# Fitting an antibody to the helix-and-strand face of a DUF2922 protein

The binder covers a surface where a helix runs alongside a group of strands, on a DUF2922 domain-containing protein from Pectinatus. The heavy-chain loops mainly meet the helix, and the light-chain loops the strands. Every structure here is computed, and every verdict on binding comes from a prediction rather than a measurement.

Target, possibly one domain of the protein: MAATKKLQMVFALEDGKKLTYSLSNPKDGITKAEVEAAMNSMITNNIVSKNGVAASTIAEAYVRTTENVELA

Starting antibody Fv: VH: EVKLVESGGGLVAPGGSLKLSCAASGFTFSYYGMSWVRQTPEKRLEWVAYINRNSNPIYYPDTVKGRFTISRDNAKNTLYLQMSSLKSEDTAIYYCIREGFGLDYWGQGTTLTVSS VL: DVLMTQTPLSLPVSLGDQASISCRSSQTLSDSPGDALLEWYLQKPGQSPKLLIYRVSNRESGVPDRFSGSGSGTDFTLKISRVEAEDLGVYYCFQRQSELHTFGGGTKLEIK

In silico complex, binder last:
């Protein structure tokens, strides 16, 4: 099964814009709480910004799964 | 079984000070941003403070900035709100809130009355 | 500051009716349609508020599918397709798009 997974982490910035980080191949069984903790740590460590505007809060997160299905 | 229990409310004269506490249990406290929201006697809700996991960032609306200080002690699973220079318009029920992708969990509130 | 205006202030209904509550922001909340950090909360009598809807249209876990949210730009709506007694209380919209978060003034859903 050739499915790929990407964790999408969406942040709200202080100016009201949004910024998305993607993480390839998140661990199986990653929980909402673990993702919330990581996203909040990224805000606290000031590693989420765009054009000098920092992230203020977490907006959403989800795992996007993509699978190529062979035609019969 | 997320629990948030506020305490420290009471009656205070104008110009006075009071510190609220919120005891958190049933989740890993240090993972989350936390907020205080108050409800006035007119039933209006007003956000008054936000603090992220390592006390960074912290945000306040202008109505309380300079008078209120939010803080947290992750080792004690406790959120605080230090209030000073209190005014009659600060009279409200104060709710402790865990933030996820919304204001996920609210405590039952503690009441502050500012009256002469 | 982003002002959030709710209408109506009071909404009397009969059980089984559809209810519709409006929330208007003083500024556009998102650069993408339907993507605002706009939330709906219900406060039942004697209880603290509880999250119903986040990001305009997403129901929180345990919220019945008779609740639906929609909107974009400055205009947002909460609909209840068939009001039940447990739905009575005060509904608040809330934006946390920027660092300065604001609630709407509330809409009381009550039996006429």
């Amino acid at each position: 099964m050739a499915a790929t997974k990407k964790l999408q982490m969406v942040f709200a910035l202080e100016d009201g814009k949004k910024l998305t980080y993607s993480l390839s191949n998140p661990k199986d069984g990653i929980t909402k709480a673990e993702v919330e903790a990581a996203m909040n740590s990224m805000i606290t460590n000031n590693i989420v910004s765009k054009n000098g505007v920092a992230a203020s809060t977490i907006a959403e997160a989800y795992v996007r799964t993509t699978e190529n299905v062979e035609l019969a | 079984e997320v629990k948030l229990v506020e305490s420290g409310g009471g009656l205070v004269a104008p110009g006075g000070s009071l510190k609220l506490s919120c005891a958190a249990s049933g989740f890993t406290f240090s993972y989350y941003g936390m907020s205080w929201v108050r409800q006035t006697p007119e039933k209006r809700l007003e956000w008054v403070a936000y603090i992220n996991r390592n006390s960074n960032p912290i945000y306040y609306p202008d109505t309380v900035k300079g008078r209120f200080t939010i803080s947290r002690d992750n080792a004690k699973n406790t959120l605080y709100l230090q209030m000073s220079s209190l005014k009659s318009e600060d009279t409200a029920i104060y709710y402790c809130i865990r933030e996820g992708f919304g204001l996920d969990y609210w405590g039952q509130g503690t009441t502050l009355t500012v009256s002469s | 500051d982003v002002l959030m205006t709710q209408t109506p202030l009071s909404l009397p209904v009969s059980l089984g009716d559809q209810a519709s509550i409006s929330c208007r922001s003083s500024q556009t909340l998102s650069d993408s349609p339907g993507d605002a950090l706009l939330e709906w909360y219900l406060q039942k009598p004697g209880q603290s508020p509880k999250l119903l809807i986040y990001r305009v249209s997403n129901r929180e876990s345990g919220v019945p599918d008779r609740f639906s949210g929609s909107g974009s730009g400055t205009d947002f709506t909460l609909k209840i397709s068939r009001v039940e007694a447990e739905d009575l209380g005060v509904y608040y919209c809330f934006q946390r798009q920027s660092e300065l978060h604001t609630f709407g003034g509330g809409t009381k859903l009550e039996i006429k």

Numbering is sequential along each chain. Each variant is compared with the parent sequence, the best design so far.

## 1. Heavy-chain positions 31 and 101

Q: What does heavy-chain Y31S + F101L do?

A: Predicted binding is sharply reduced, with no reliable pose. In the parent, Tyr31 rests on target Ala33 and Ala37, while Phe101 sits between helix and strand against Lys32, Glu36, Met39 and Ile58 through Ala61. Leucine may underfill that site, though neither change is isolated.

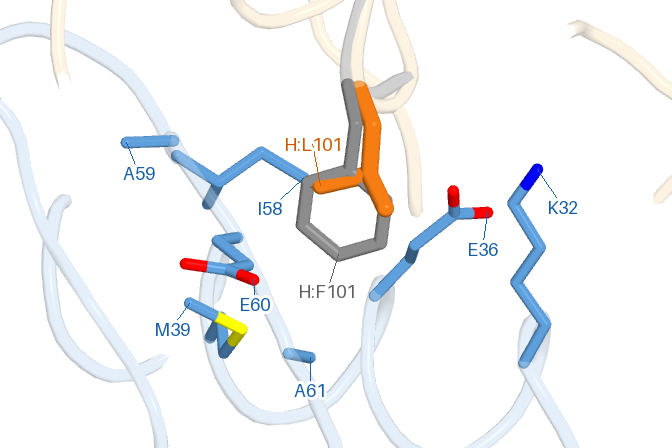
Heavy-chain F101L near target Met39 and Ile58, with the old side chain gray, the new orange and target residues blue. The close-ups each come from a single predicted structure, whose polar contacts are dashed; the discussion ignores those that don't recur across predictions.

## 2. Heavy-chain 31, light-chain 99

Q: How does heavy-chain Y31D + light-chain E99N fare?

A: Predicted binding is improved, and this becomes the parent. Asp31 gives up target Ala33 but keeps Ala37 and a backbone hydrogen bond to Asn40. Asn99 removes a negative charge beside target Glu14, plausibly relieving repulsion.

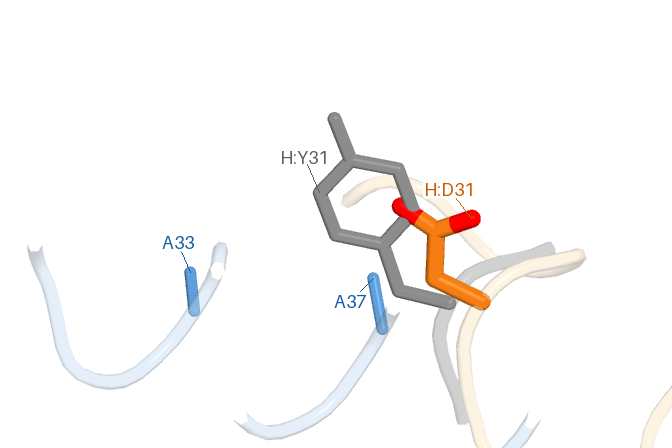
Heavy-chain Y31D beside target Ala33 and Ala37.

## 3. Heavy-chain 32, light-chain 37 and 55

Q: What follows from heavy-chain Y32L + light-chain L37H + R55K?

A: The variant ranks far worse and cannot be placed confidently. The parent's Tyr32 hydrogen-bonds to target Glu36, which a leucine side chain cannot do. Leu37 lies against target Lys18 and Ala59, and Arg55 pairs with Glu60, so several contacts are at stake.

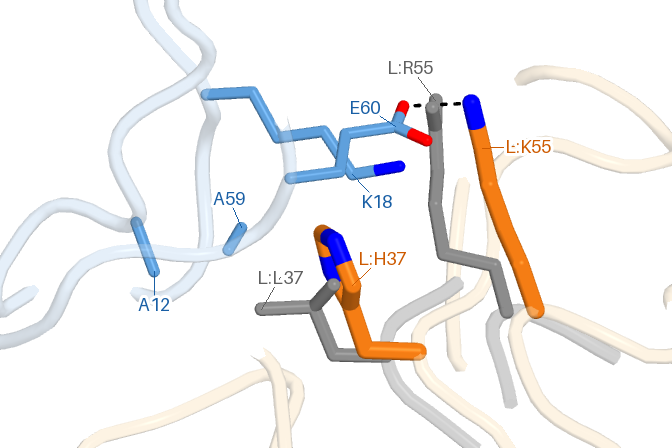
Light-chain L37H + R55K with target Lys18, Ala59 and Glu60.

## 4. Heavy-chain 57, light-chain 29

Q: And heavy-chain P57E + light-chain L29K?

A: The modelled interface deteriorates badly, and the pose shifts. Pro57 rests on target Ile43, whereas glutamate brings a probably repulsive charge near target Glu14. Leu29 grazes target Gly16; lysine finds no steady partner.

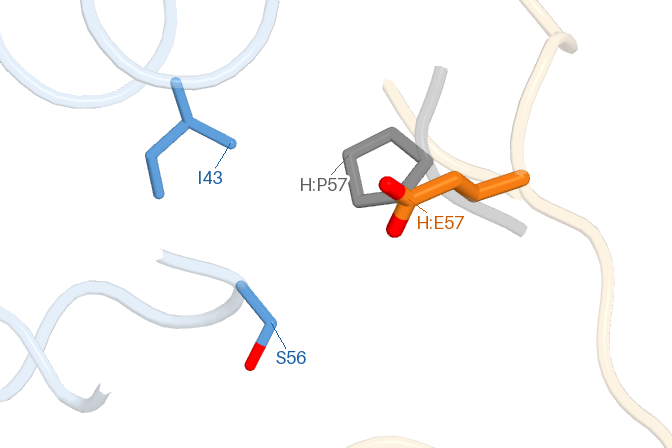
Heavy-chain P57E near target Ile43 and Ser56.

## 5. Light-chain 37 and 99

Q: What is the effect of light-chain L37M + N99S?

A: Predicted binding is essentially unchanged, so the parent stays. Met37, also hydrophobic, keeps target Lys18 and Ala59 and adds Ala12. Ser99, like asparagine, is neutral and only brushes target Glu14.

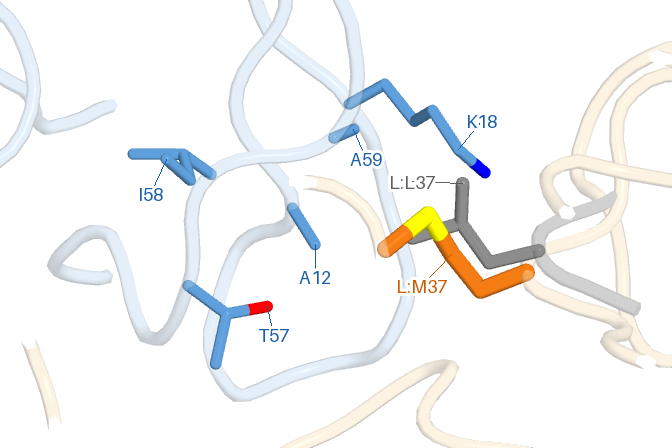
Light-chain L37M with target Ala12, Lys18 and Ala59.

## 6. Heavy-chain 33 and 57

Q: How does heavy-chain G33S + P57V compare?

A: Predicted affinity is much lower, and the pose is uncertain. Gly33 just reaches target Asn40, perhaps with little room for a side chain. Valine could offer target Ile43 a hydrophobic partner, but lacks proline's restraint on the loop.

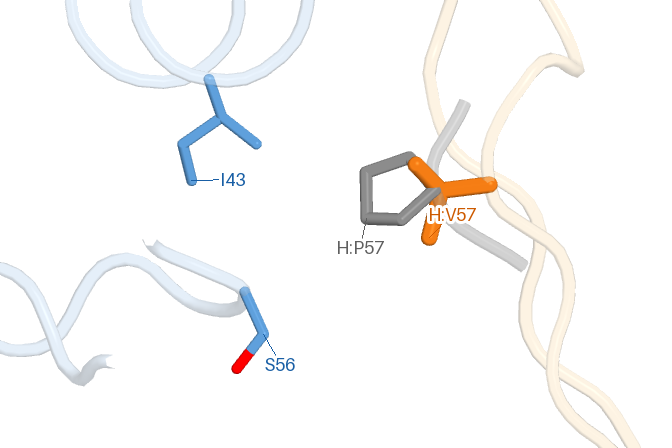
Heavy-chain P57V near target Ile43 and Ser56.

## 7. Heavy-chain 32, 57 and 100

Q: What about heavy-chain Y32H + P57M + G100K?

A: It ranks far worse, without a dependable pose. Histidine may fall short of Tyr32's partner, target Glu36. Methionine replaces the rigid proline on Ile43, and lysine adds bulk where Gly100 skims Glu36 and Ile58. Any of these could contribute.

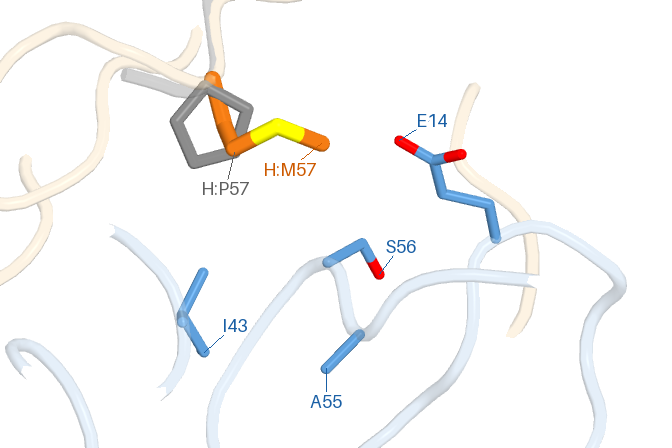
Heavy-chain P57M, laid onto the parent's pose, near target Glu14 and Ile43.

## 8. Heavy-chain 59, light-chain 35

Q: What comes of heavy-chain Y59N + light-chain D35L?

A: Predicted binding is greatly reduced, and no convincing pose emerges. The parent's Tyr59 hydrogen-bonds to target Glu14 and leans on Ser56, while Asp35 forms a salt bridge with Lys18. Asparagine has less reach than tyrosine, and leucine cannot pair with a charge.

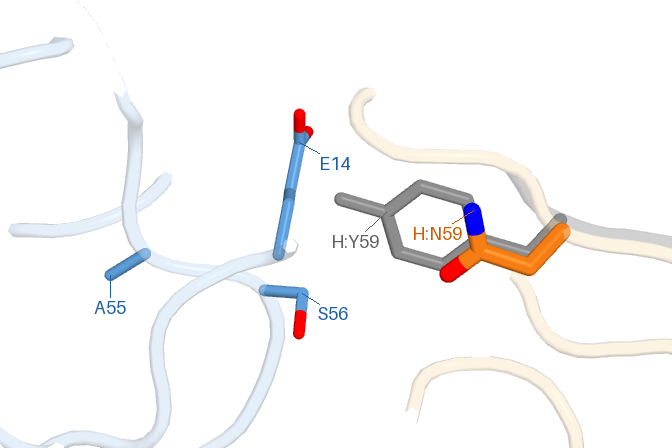
Heavy-chain Y59N beside target Glu14 and Ser56.

## 9. Light-chain 55 and 97

Q: How does the model respond to light-chain R55Y + Q97H?

A: The modelled interface improves, and both changes carry forward. Arg55 pairs with target Glu60 but also sits near the like-charged Lys18. Tyrosine trades that salt bridge for uncharged packing on Ala59 and Glu60, perhaps a better bargain. His97 stays against target Gly16, though without glutamine's hydrogen bond in this model.

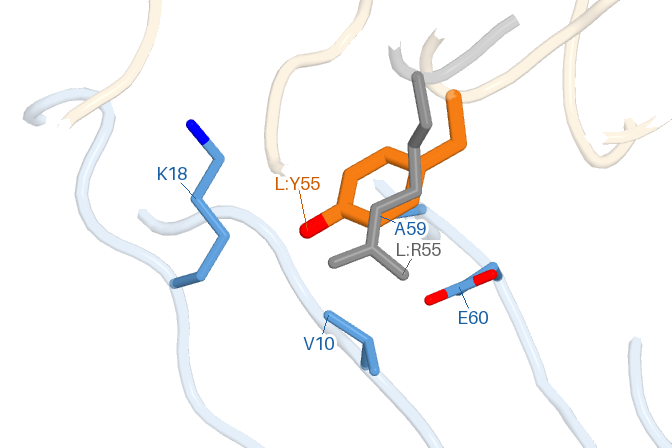
Light-chain R55Y with target Lys18, Ala59 and Glu60.

## 10. Light-chain 35 and 97

Q: Where does light-chain D35V + H97F rank?

A: Far worse than the parent, with no trustworthy pose. Asp35 hydrogen-bonds through its backbone to target Lys18, and His97 lies on Gly16. Two nonpolar side chains may suit this polar edge poorly.

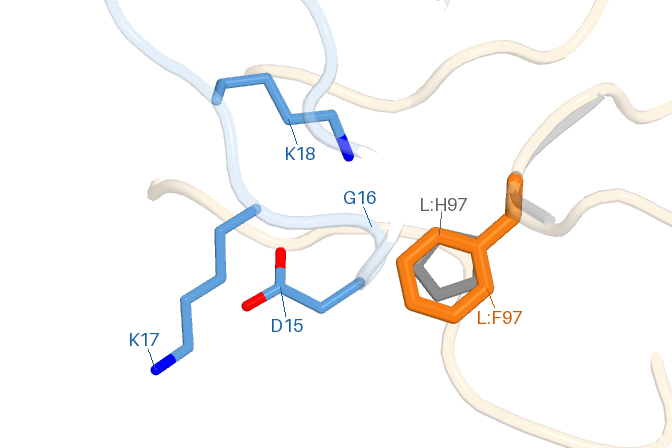
Light-chain H97F, laid onto the parent's pose, near target Asp15, Gly16 and Lys17.

## 11. Heavy-chain 32 and 50

Q: What happens with heavy-chain Y32L + Y50I?

A: Predicted affinity is much lower. Leu32 still touches target Glu36 but loses the hydrogen bond, and Ile50 drops tyrosine's faint contact with Ser56. Phe101's backbone bond to Glu36 also disappears, suggesting a looser hold on the helix.

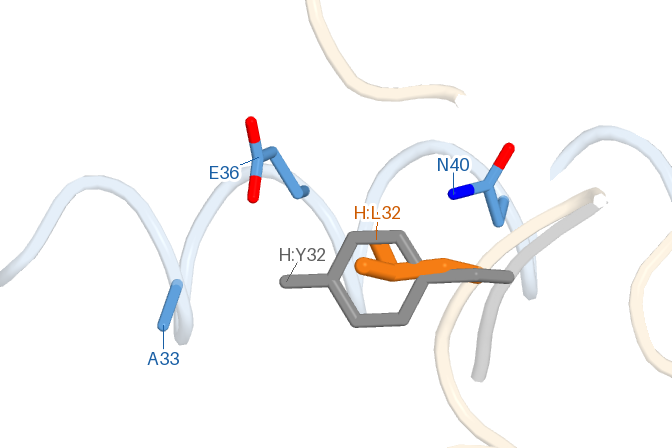
Heavy-chain Y32L beside target Glu36 and Asn40.

## 12. Heavy-chain 32 and 54, light-chain 37

Q: How does heavy-chain Y32H + N54L + light-chain L37S perform?

A: The modelled interface deteriorates markedly. His32 loses target Glu36, and Leu54 only grazes Thr44, where asparagine packs. Ser37 appears too small to replace leucine against target Ala12, Thr57 and Ala59.

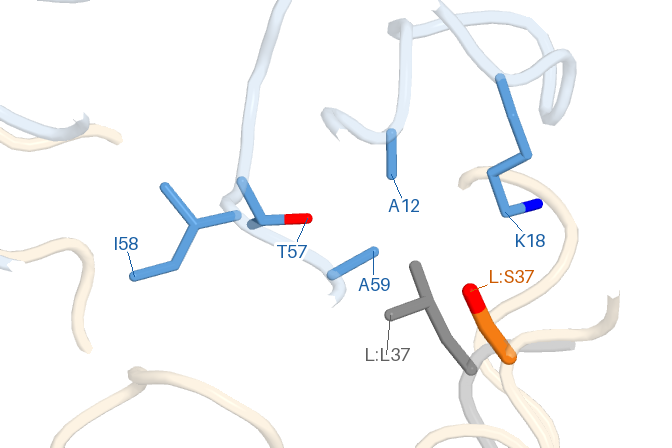
Light-chain L37S with target Ala12, Thr57 and Ala59.

## 13. Heavy-chain 100, light-chain 29

Q: What does heavy-chain G100K + light-chain L29E bring?

A: Predicted binding is strongly reduced, and the antibody adopts a different pose. Lys100 scarcely reaches target Thr57 and Ile58, while Glu29 loses Leu29's backbone hydrogen bond to Lys18. Lysine may not fit in glycine's place, although the contacts do not establish this.

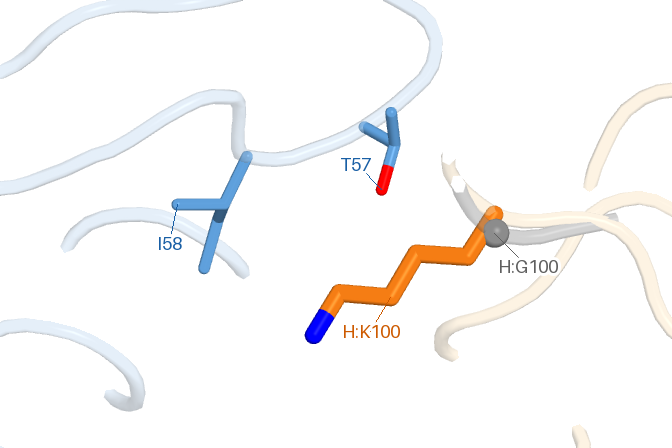
Heavy-chain G100K near target Thr57 and Ile58, with the parent laid onto the new pose.

## 14. Heavy-chain 53, light-chain 58 and 99

Q: What about heavy-chain R53K + light-chain N58K + N99K?

A: Predicted affinity is higher, making this the parent. Lys53 keeps arginine's partners, target Asn40 and Thr44, and adds a hydrogen bond to Ser41. Lys58 turns a hydrogen bond with target Glu60 into a salt bridge, and Lys99 settles against Glu14. Complementary charge probably helps, though no single lysine can be credited.

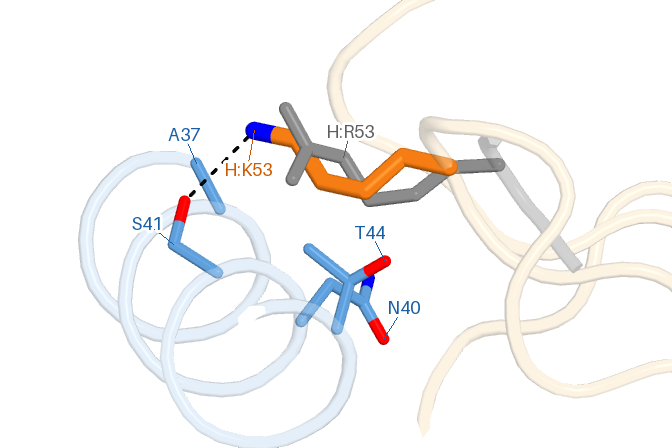
Heavy-chain R53K with target Asn40, Ser41 and Thr44.

## 15. Heavy-chain 32, 53 and 101

Q: How does heavy-chain Y32N + K53N + F101N compare?

A: It ranks far worse, and its placement is unreliable. Short asparagines replace Tyr32 at target Glu36, Lys53 along the helix, and Phe101 against Met39 and Ile58. They probably lack both the reach and the nonpolar surface these sites need.

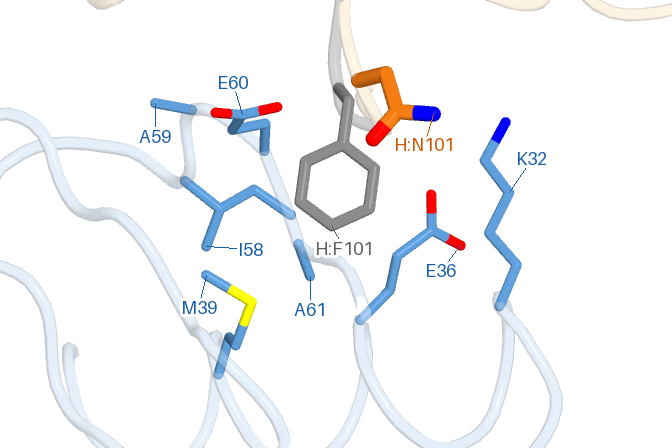
Heavy-chain F101N, laid onto the parent's pose, near target Met39 and Ile58.

## 16. Heavy-chain 32, light-chain 96 and 97

Q: What results from heavy-chain Y32M + light-chain R96V + H97Q?

A: Predicted binding is reduced, and the parent stays. Met32 touches target Glu36 without hydrogen-bonding, and Val96 loses arginine's bonds to Thr57 and the Ile58 backbone. Gln97 matches histidine, which in this parent both packs on and hydrogen-bonds to Gly16, so the other two changes are likelier causes.

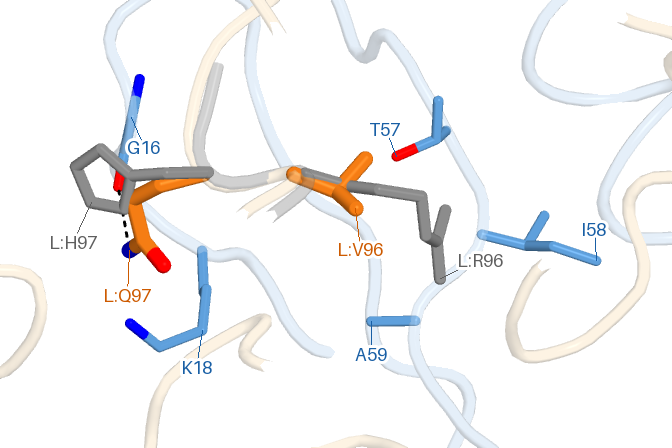
Light-chain R96V + H97Q with target Gly16, Thr57 and Ile58.

## What this target wants

Variant 14 is the best overall, ranking far better than the start with a confidently predicted interface. It carries heavy-chain Y31D + R53K and light-chain R55Y + N58K + Q97H + E99K.

Its sequence: VH: EVKLVESGGGLVAPGGSLKLSCAASGFTFSDYGMSWVRQTPEKRLEWVAYINKNSNPIYYPDTVKGRFTISRDNAKNTLYLQMSSLKSEDTAIYYCIREGFGLDYWGQGTTLTVSS VL: DVLMTQTPLSLPVSLGDQASISCRSSQTLSDSPGDALLEWYLQKPGQSPKLLIYYVSKRESGVPDRFSGSGSGTDFTLKISRVEAEDLGVYYCFQRHSKLHTFGGGTKLEIK

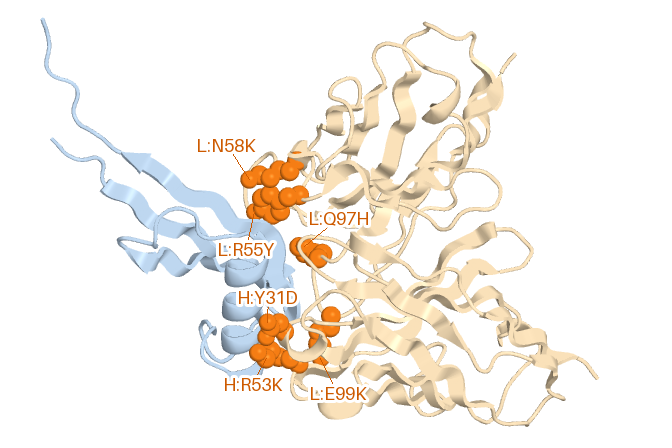
The final complex, target pale blue and binder pale orange, with side chains that differ from the start as orange spheres.

Because changes came in groups, the preferences at single positions are inferences. On the heavy-chain side, the predictions favor an aromatic ring at 101 between helix and strand, tyrosines at 32 and 59 to hydrogen-bond with target Glu36 and Glu14, and a long basic side chain at 53 near Asn40, Ser41 and Thr44. They also favor keeping proline at 57 against target Ile43, and glycine at 100.

On the light-chain side, they favor leucine or methionine at 37 and tyrosine at 55 over target Ala59, aspartate at 35 near Lys18, and arginine at 96 for Thr57 and the Ile58 backbone. Histidine or glutamine at 97 suits target Gly16, and lysines at 58 and 99 complement Glu60 and Glu14.

The predictions argue against acidic side chains near target Glu14, nonpolar replacements for the polar contacts at Gly16 and Lys18, and smaller substitutes for heavy-chain Tyr32 or Phe101.